A tyrosine on a strand of the SAF domain-containing protein from Eubacteriales offered a binder both an aromatic face for packing and a hydroxyl for hydrogen bonding. A second tyrosine lay in a loop at the same site, and a 93-residue minibinder was placed against the pair. Nothing was measured: every structure and outcome described here was computed.

Target sequence: MTVTGLIINQDKDTAAVVAEEVKKGDVVLCRRGSEILEIPALEDIPAYHKISLRDMKKGESVIKYGEAIGRLLEDVGCGGYIHIHNLGRMEEREKG

Starting binder sequence: GNILKLFMKEKKMLLKVILKKEGVTVKNIIEEVQKIIENEKKDNSNKELRDLSMKVISKGKNSITIEIRAGNEIFILEVDKEESTVKATQIIQ

Backbone model:
């Protein structure tokens, strides 16, 4: 099944928002300029939640709206679900 | 700031996608906006989106007007199902 994904800052964003519920294996279609990216979902993603546009490593900043919105607490592959369970705050430099 | 404007631009685009689905009703649109707002309230990575709330201002057969408030900033979201249009206008208090 195909689902629309929206990329707001097409130059910088590493995550898109999905316009409806995504099931594992669905293809999320994201328009980037004149191209359409096809992102197979690695897992279920609720409507209006974030999907990763590329392979990202623990500690990398997730960019949305052209700005860092948090740092990953775990590796997330292209098509992976990004939400509060794996997205840490940008303001905390370290916390044991 | 600019994050709130981009947030509203994004949600306007999401609603346009929703409006293209067959059988969508005004009730469905209200429910989807509520889901969007609740999701953003749980997302602690964007502190500029604090105190998000929504209130239905008017509801017609094919249209709805929703107030979205974030702190002191107010946006009026106007959705027309028949024309498939979404307008988001910032109100200066």
């Amino acid at each position: 099944m195909t689902v629309t994904g929206l990329i707001i800052n097409q130059d910088k964003d590493t995550a898109a928002v999905v316009a409806e519920e995504v099931k594992k294996g669905d293809v999320v279609l994201c328009r980037r300029g004149s191209e359409i990216l096809e992102i197979p979902a690695l897992e279920d993603i609720p409507a209006y939640h974030k999907i990763s546009l590329r392979d990202m490593k623990k500690g990398e900043s997730v960019i949305k709206y052209g700005e860092a919105i948090g740092r990953l607490l775990e590796d997330v592959g292209c098509g992976g679900y990004i939400h509060i369970h794996n997205l840490g705050r940008m303001e905390e430099r370290e916390k044991g | 700031g600019n994050i709130l404007k981009l947030f509203m631009k994004e949600k306007k685009m999401l609603l346009k996608v929703i409006l293209k689905k067959e059988g969508v009703t005004v009730k469905n649109i209200i429910e989807e906006v509520q889901k969007i707002i609740e999701n953003e309230k749980k997302d602690n990575s964007n502190k500029e989106l604090r105190d998000l709330s929504m209130k239905v201002i008017s509801k017609g057969k094919n249209s709805i007007t929703i107030e979205i408030r974030a702190g002191n900033e107010i946006f009026i979201l106007e959705v027309d199902k028949e024309e498939s249009t979404v307008k988001a206008t910032q109100i200066i208090q």

In the starting model, the binder's first helix ran from the target's loop tyrosine, Y65, across a nonpolar patch formed by target L6, I8, V17 and A19, to the strand tyrosine, Y48. The second helix met target Y48 and H49, and the following loop reached target K50 and I69.

The first design combined E to L at position 10 with E to Q at position 32, and appeared in the prediction to impair binding severely. In the first helix, binder E10 had packed against target I8, V17 and Y65, paired with K64 and hydrogen-bonded to Y65. In the second, binder E32 had hydrogen-bonded to target Y48. Leucine could make neither polar interaction of E10, a plausible cause, but the variant had no reliable pose and the mutations were not separated.

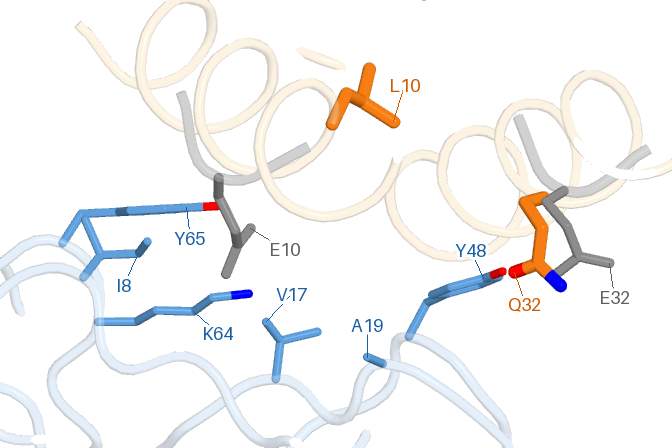
E to L at position 10 and E to Q at position 32, laid onto the earlier pose near target Y48, K64 and Y65, with old side chains gray, new ones orange and target residues blue. The close-ups each come from a single predicted structure, whose polar contacts are dashed; the discussion ignores those that don't recur across predictions.

The binder with L to F at position 14 was a weaker predicted hit than the starting design. Binder L14 had nestled among target L6, V17, A19 and Y48. The variant could not be placed with confidence; a rigid ring may have been too bulky for that space.

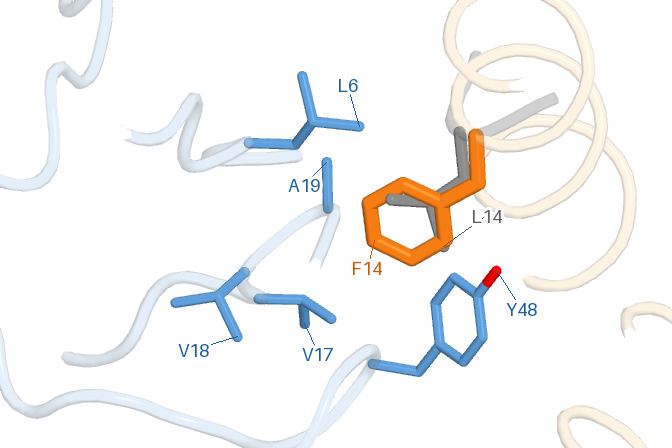
L to F at position 14, with target L6, V17, A19 and Y48.

The computed binding call for L to N at position 6 together with K to Y at position 21 was a loss. Binder L6 had leaned on target Y65, and binder K21, in a loop, had formed a salt bridge with target E20. No dependable pose emerged, and losing either the nonpolar contact or the charge pair could have been responsible.

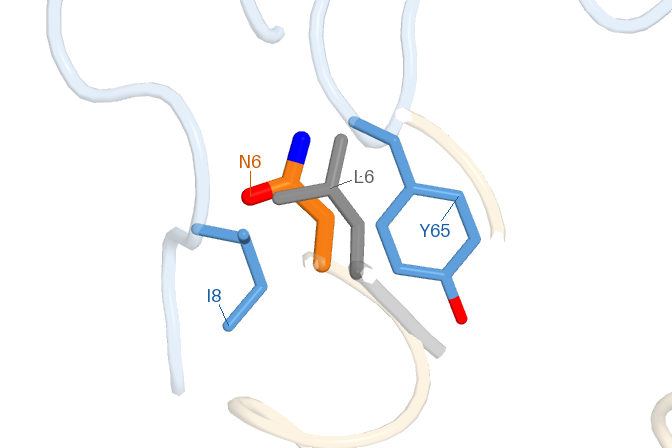
L to N at position 6, with target I8 and Y65.

Given N to A at position 39, the binder was predicted to bind far better. In the second helix, the asparagine had hydrogen-bonded to target H49 and the backbone of Y48; alanine simply packed against both residues. Alanine favors helices and has no polar side chain to strip of water, which may have outweighed the lost bonds. This became the best design so far, and A39 was carried forward.

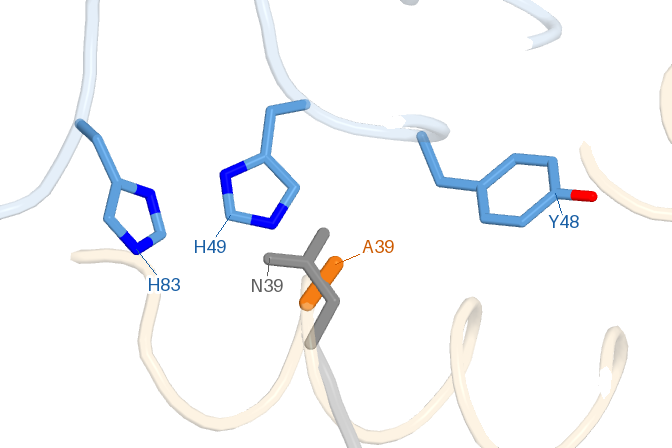
N to A at position 39, with target Y48, H49 and H83.

Applied to this binder, F to N at position 7 yielded a much looser predicted complex, with no trustworthy pose. Binder F7 had only grazed target Y65, so its contacts did not explain so large a loss. The ring may have supported the binder's own fold.

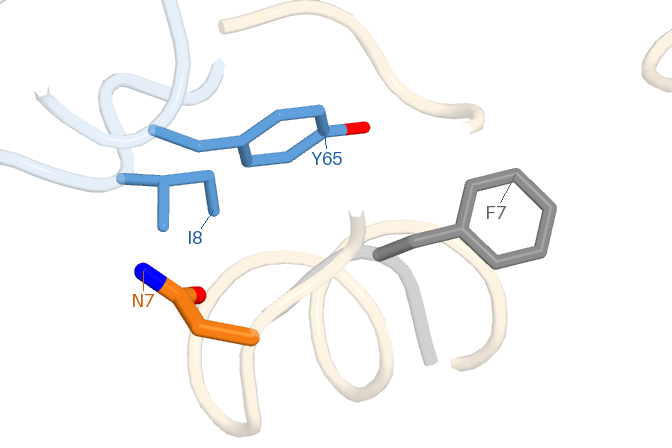
F to N at position 7, laid onto the earlier pose beside target I8 and Y65.

For A to H at position 39, the predicted call was reduced binding. Histidine restored the hydrogen bonds that asparagine had made to target H49 and the Y48 backbone. Both polar residues thus fared worse than alanine, suggesting that these bonds did not repay the cost of shedding water.

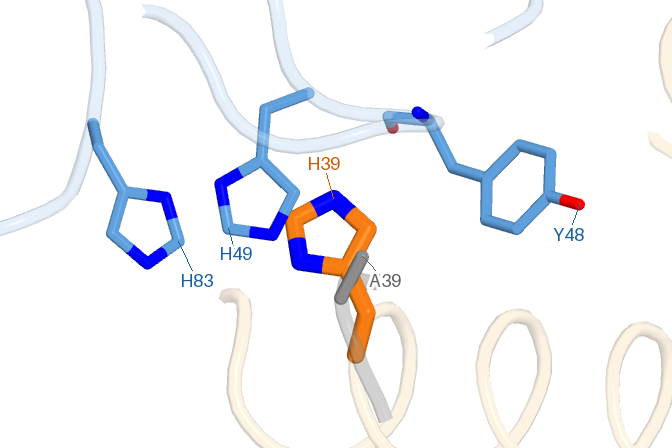
A to H at position 39, with target Y48, H49 and H83.

Together, F to L at position 7 and I to T at position 18 appeared to impair modelled binding greatly. The leucine packed on target Y65, while the threonine replaced isoleucine's packing on target Y48 with a hydrogen bond. Less nonpolar cover for Y48 may have been costly, but so may the loss of binder F7.

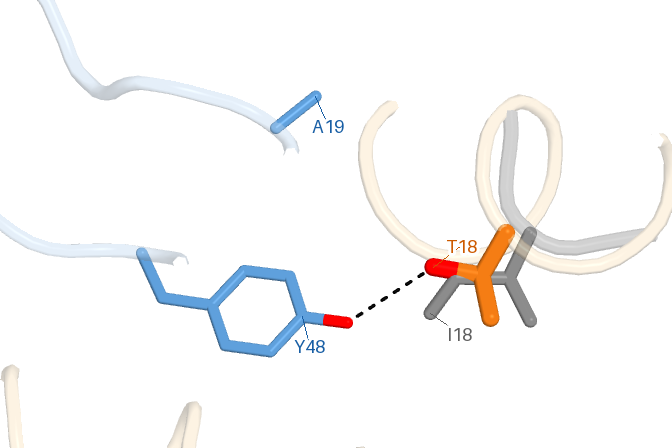
I to T at position 18, with target A19 and Y48.

The binder with A to P at position 39 was a far weaker predicted hit than the best design so far. Alanine's fit against target Y48 and H49 gave way to an uncertain pose. Proline lacks the backbone NH that a helix needs, and probably distorted the second helix.

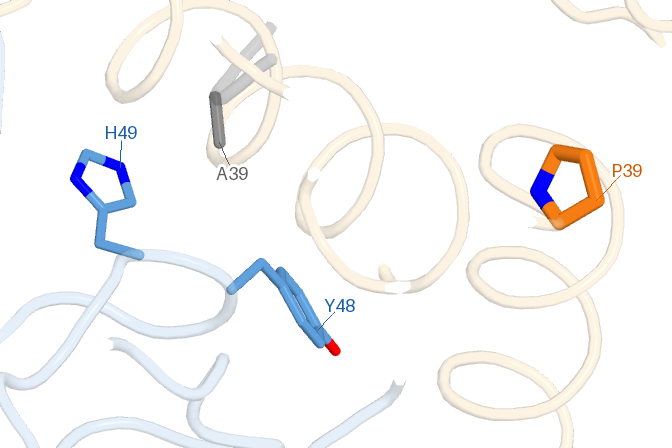
A to P at position 39, laid onto the earlier pose beside target Y48 and H49.

The computed call for V to I at position 17 was a gain. In the first helix, valine had touched target A19; isoleucine also reached target L6, probably covering the nonpolar patch more fully. Elsewhere, binder K11 gained a hydrogen bond to target Y65, and binder N44 and S45 packed on target I69 and M90, respectively. Binder I17 joined A39 in the best design so far.

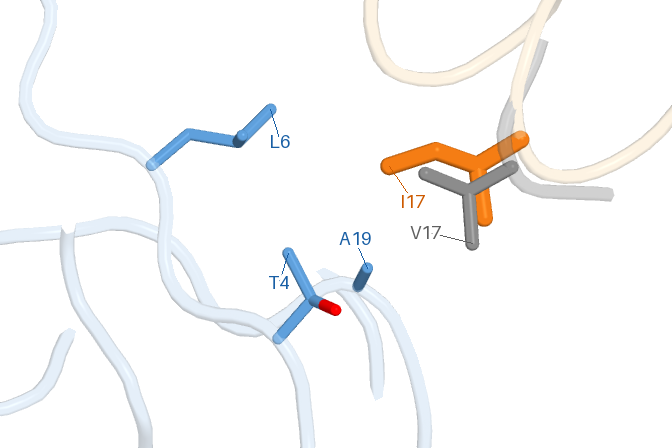
V to I at position 17, with target T4, L6 and A19.

Given G to S at position 1 and N to L at position 46, the binder was expected to bind better. Neither residue at position 1 made steady contact. In the loop after the second helix, leucine exchanged asparagine's hydrogen bond to target E67 for packing on E67 and I69. Binder K11 lost its bond to target Y65, and binder N44 and S45 lost contacts with target I69. The new packing was the likelier source of the gain, though it was not tested alone. Both mutations were carried forward.

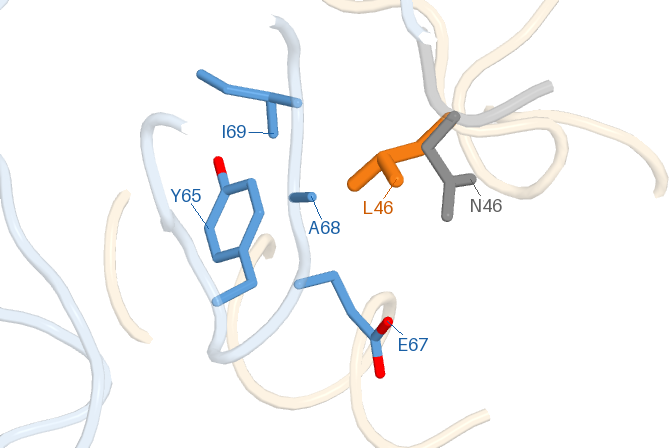
N to L at position 46, with target Y65, E67, A68 and I69.

Introducing I to K at position 3 with E to W at position 10 yielded a far looser predicted binder. The lysine formed a salt bridge with target E67 but gave up isoleucine's packing on Y65. The tryptophan lay against target L6 and I8, without glutamate's links to K64 and Y65. Salt bridges gained elsewhere did not compensate. Both mutations withdrew contact from target Y65, a plausible shared cause.

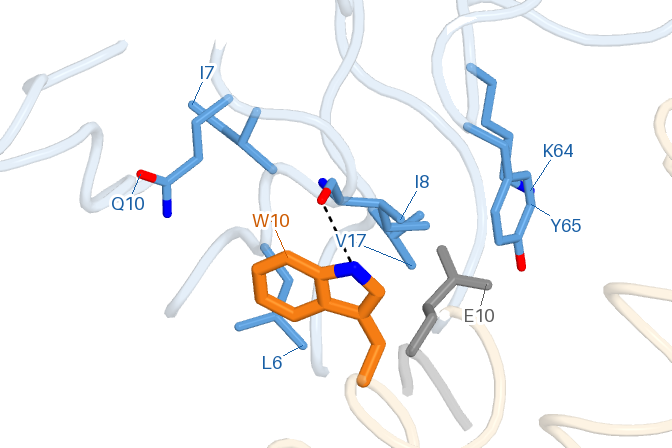
E to W at position 10, with target L6, I8, V17, K64 and Y65.

For M to L at position 13, the predicted call was essentially no change. In the first helix, methionine had packed on target L6, whereas leucine only brushed L6 and I8; binder A39 also regained contact with target H49. Close packing at position 13 seemed dispensable, but M13 stayed.

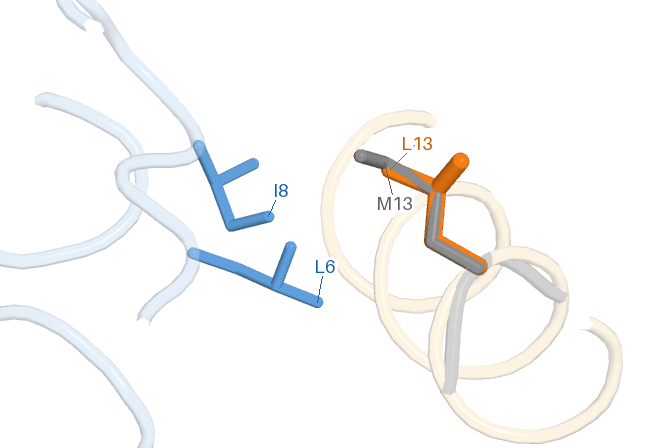
M to L at position 13, with target L6 and I8.

The mutation A to G at position 70 appeared to impair predicted binding. This position, in the binder's second strand, had no steady target contact either way. Glycine may have loosened the fold, although binder R50 also came near the like-charged target R89, and binder S45 packed on target I69.

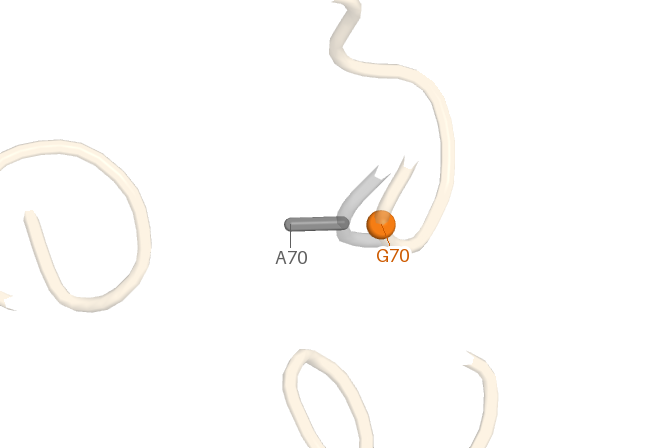
A to G at position 70, with no target residue close enough to be drawn.

The binder with K to E at position 42 was predicted to be comparable to the best design so far. In the second helix, lysine had scarcely reached target H83 and I84. Glutamate packed on H83 and hydrogen-bonded to it, perhaps gaining no more than it gave up with water. It was not kept.

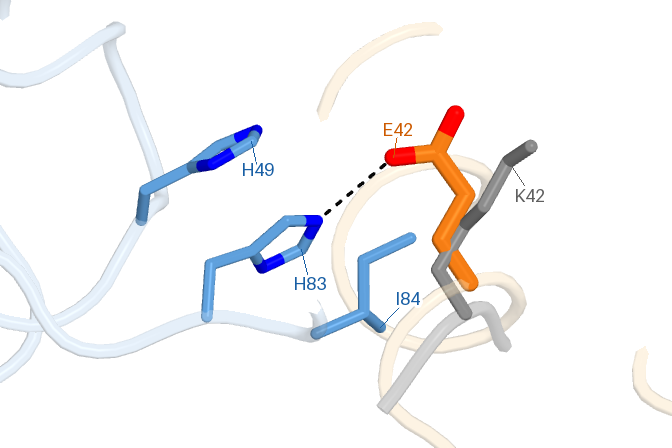
K to E at position 42, with target H49, H83 and I84.

The computed call for A to I at position 39 was no appreciable change. Alanine now packed on target Y48; isoleucine touched both Y48 and H49, and binder K11 again hydrogen-bonded to target Y65. Since a larger nonpolar residue fitted, polarity seemed a better explanation than size for the results with asparagine and histidine. Alanine remained.

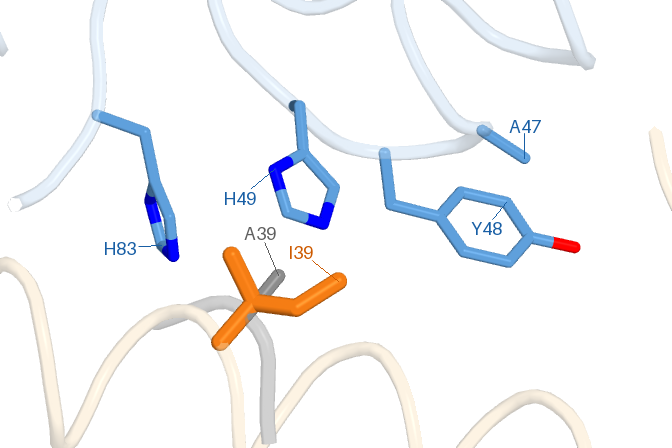
A to I at position 39, with target A47, Y48, H49 and H83.

Given D to E at position 43, the binder was expected to bind about as well as before. Both acids in this loop paired with target K50 and hydrogen-bonded to H83, while packing shifted from target L87 to H83 and I84. The preserved polar contacts probably explained the tie, and D43 stayed.

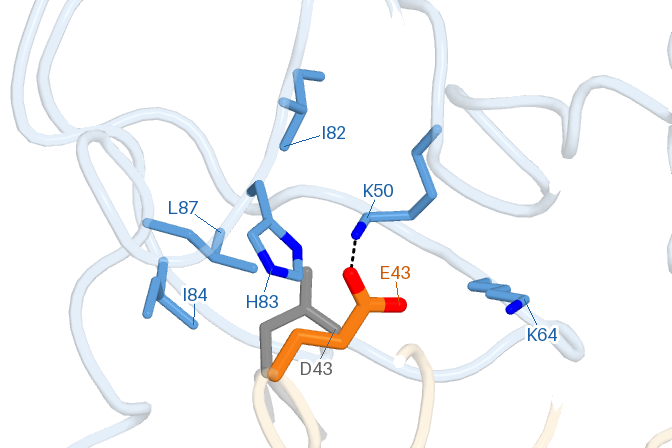
D to E at position 43, with target K50, H83, I84 and L87.

The best design overall carried S1, I17, A39 and L46. It had a confidently modelled interface and was predicted to bind far better than the start.

Final binder sequence: SNILKLFMKEKKMLLKIILKKEGVTVKNIIEEVQKIIEAEKKDNSLKELRDLSMKVISKGKNSITIEIRAGNEIFILEVDKEESTVKATQIIQ

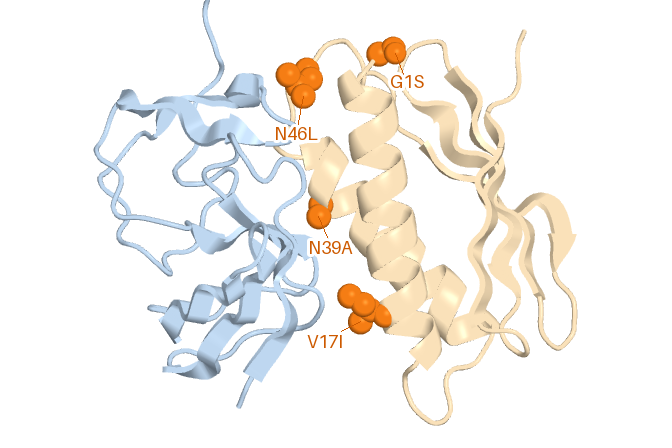
The final complex, with the target pale blue, the binder pale orange and side chains that differ from the start as orange spheres.

The predictions favored a binder that enclosed both target tyrosines. Around Y48, the clearest preference was for a nonpolar, helix-compatible residue at binder position 39, either alanine or isoleucine, alongside I18, E32, K35 and I36. Around Y65, the favored design used binder I3, L6, F7 and L49 for packing, while E10 and E40 hydrogen-bonded to the tyrosine and paired with target K64. The evidence for I3, L6, E10, I18 and E32 came only from paired mutations.

The target's nonpolar patch was best served by leucine at binder position 14 and isoleucine at 17. Leucine at 46 probably suited target I69, and either acid at 43 suited target K50. The predictions disfavored asparagine, histidine or proline at binder position 39, phenylalanine at 14, asparagine at 7 and glycine at 70, and they did not reliably reward an added hydrogen bond.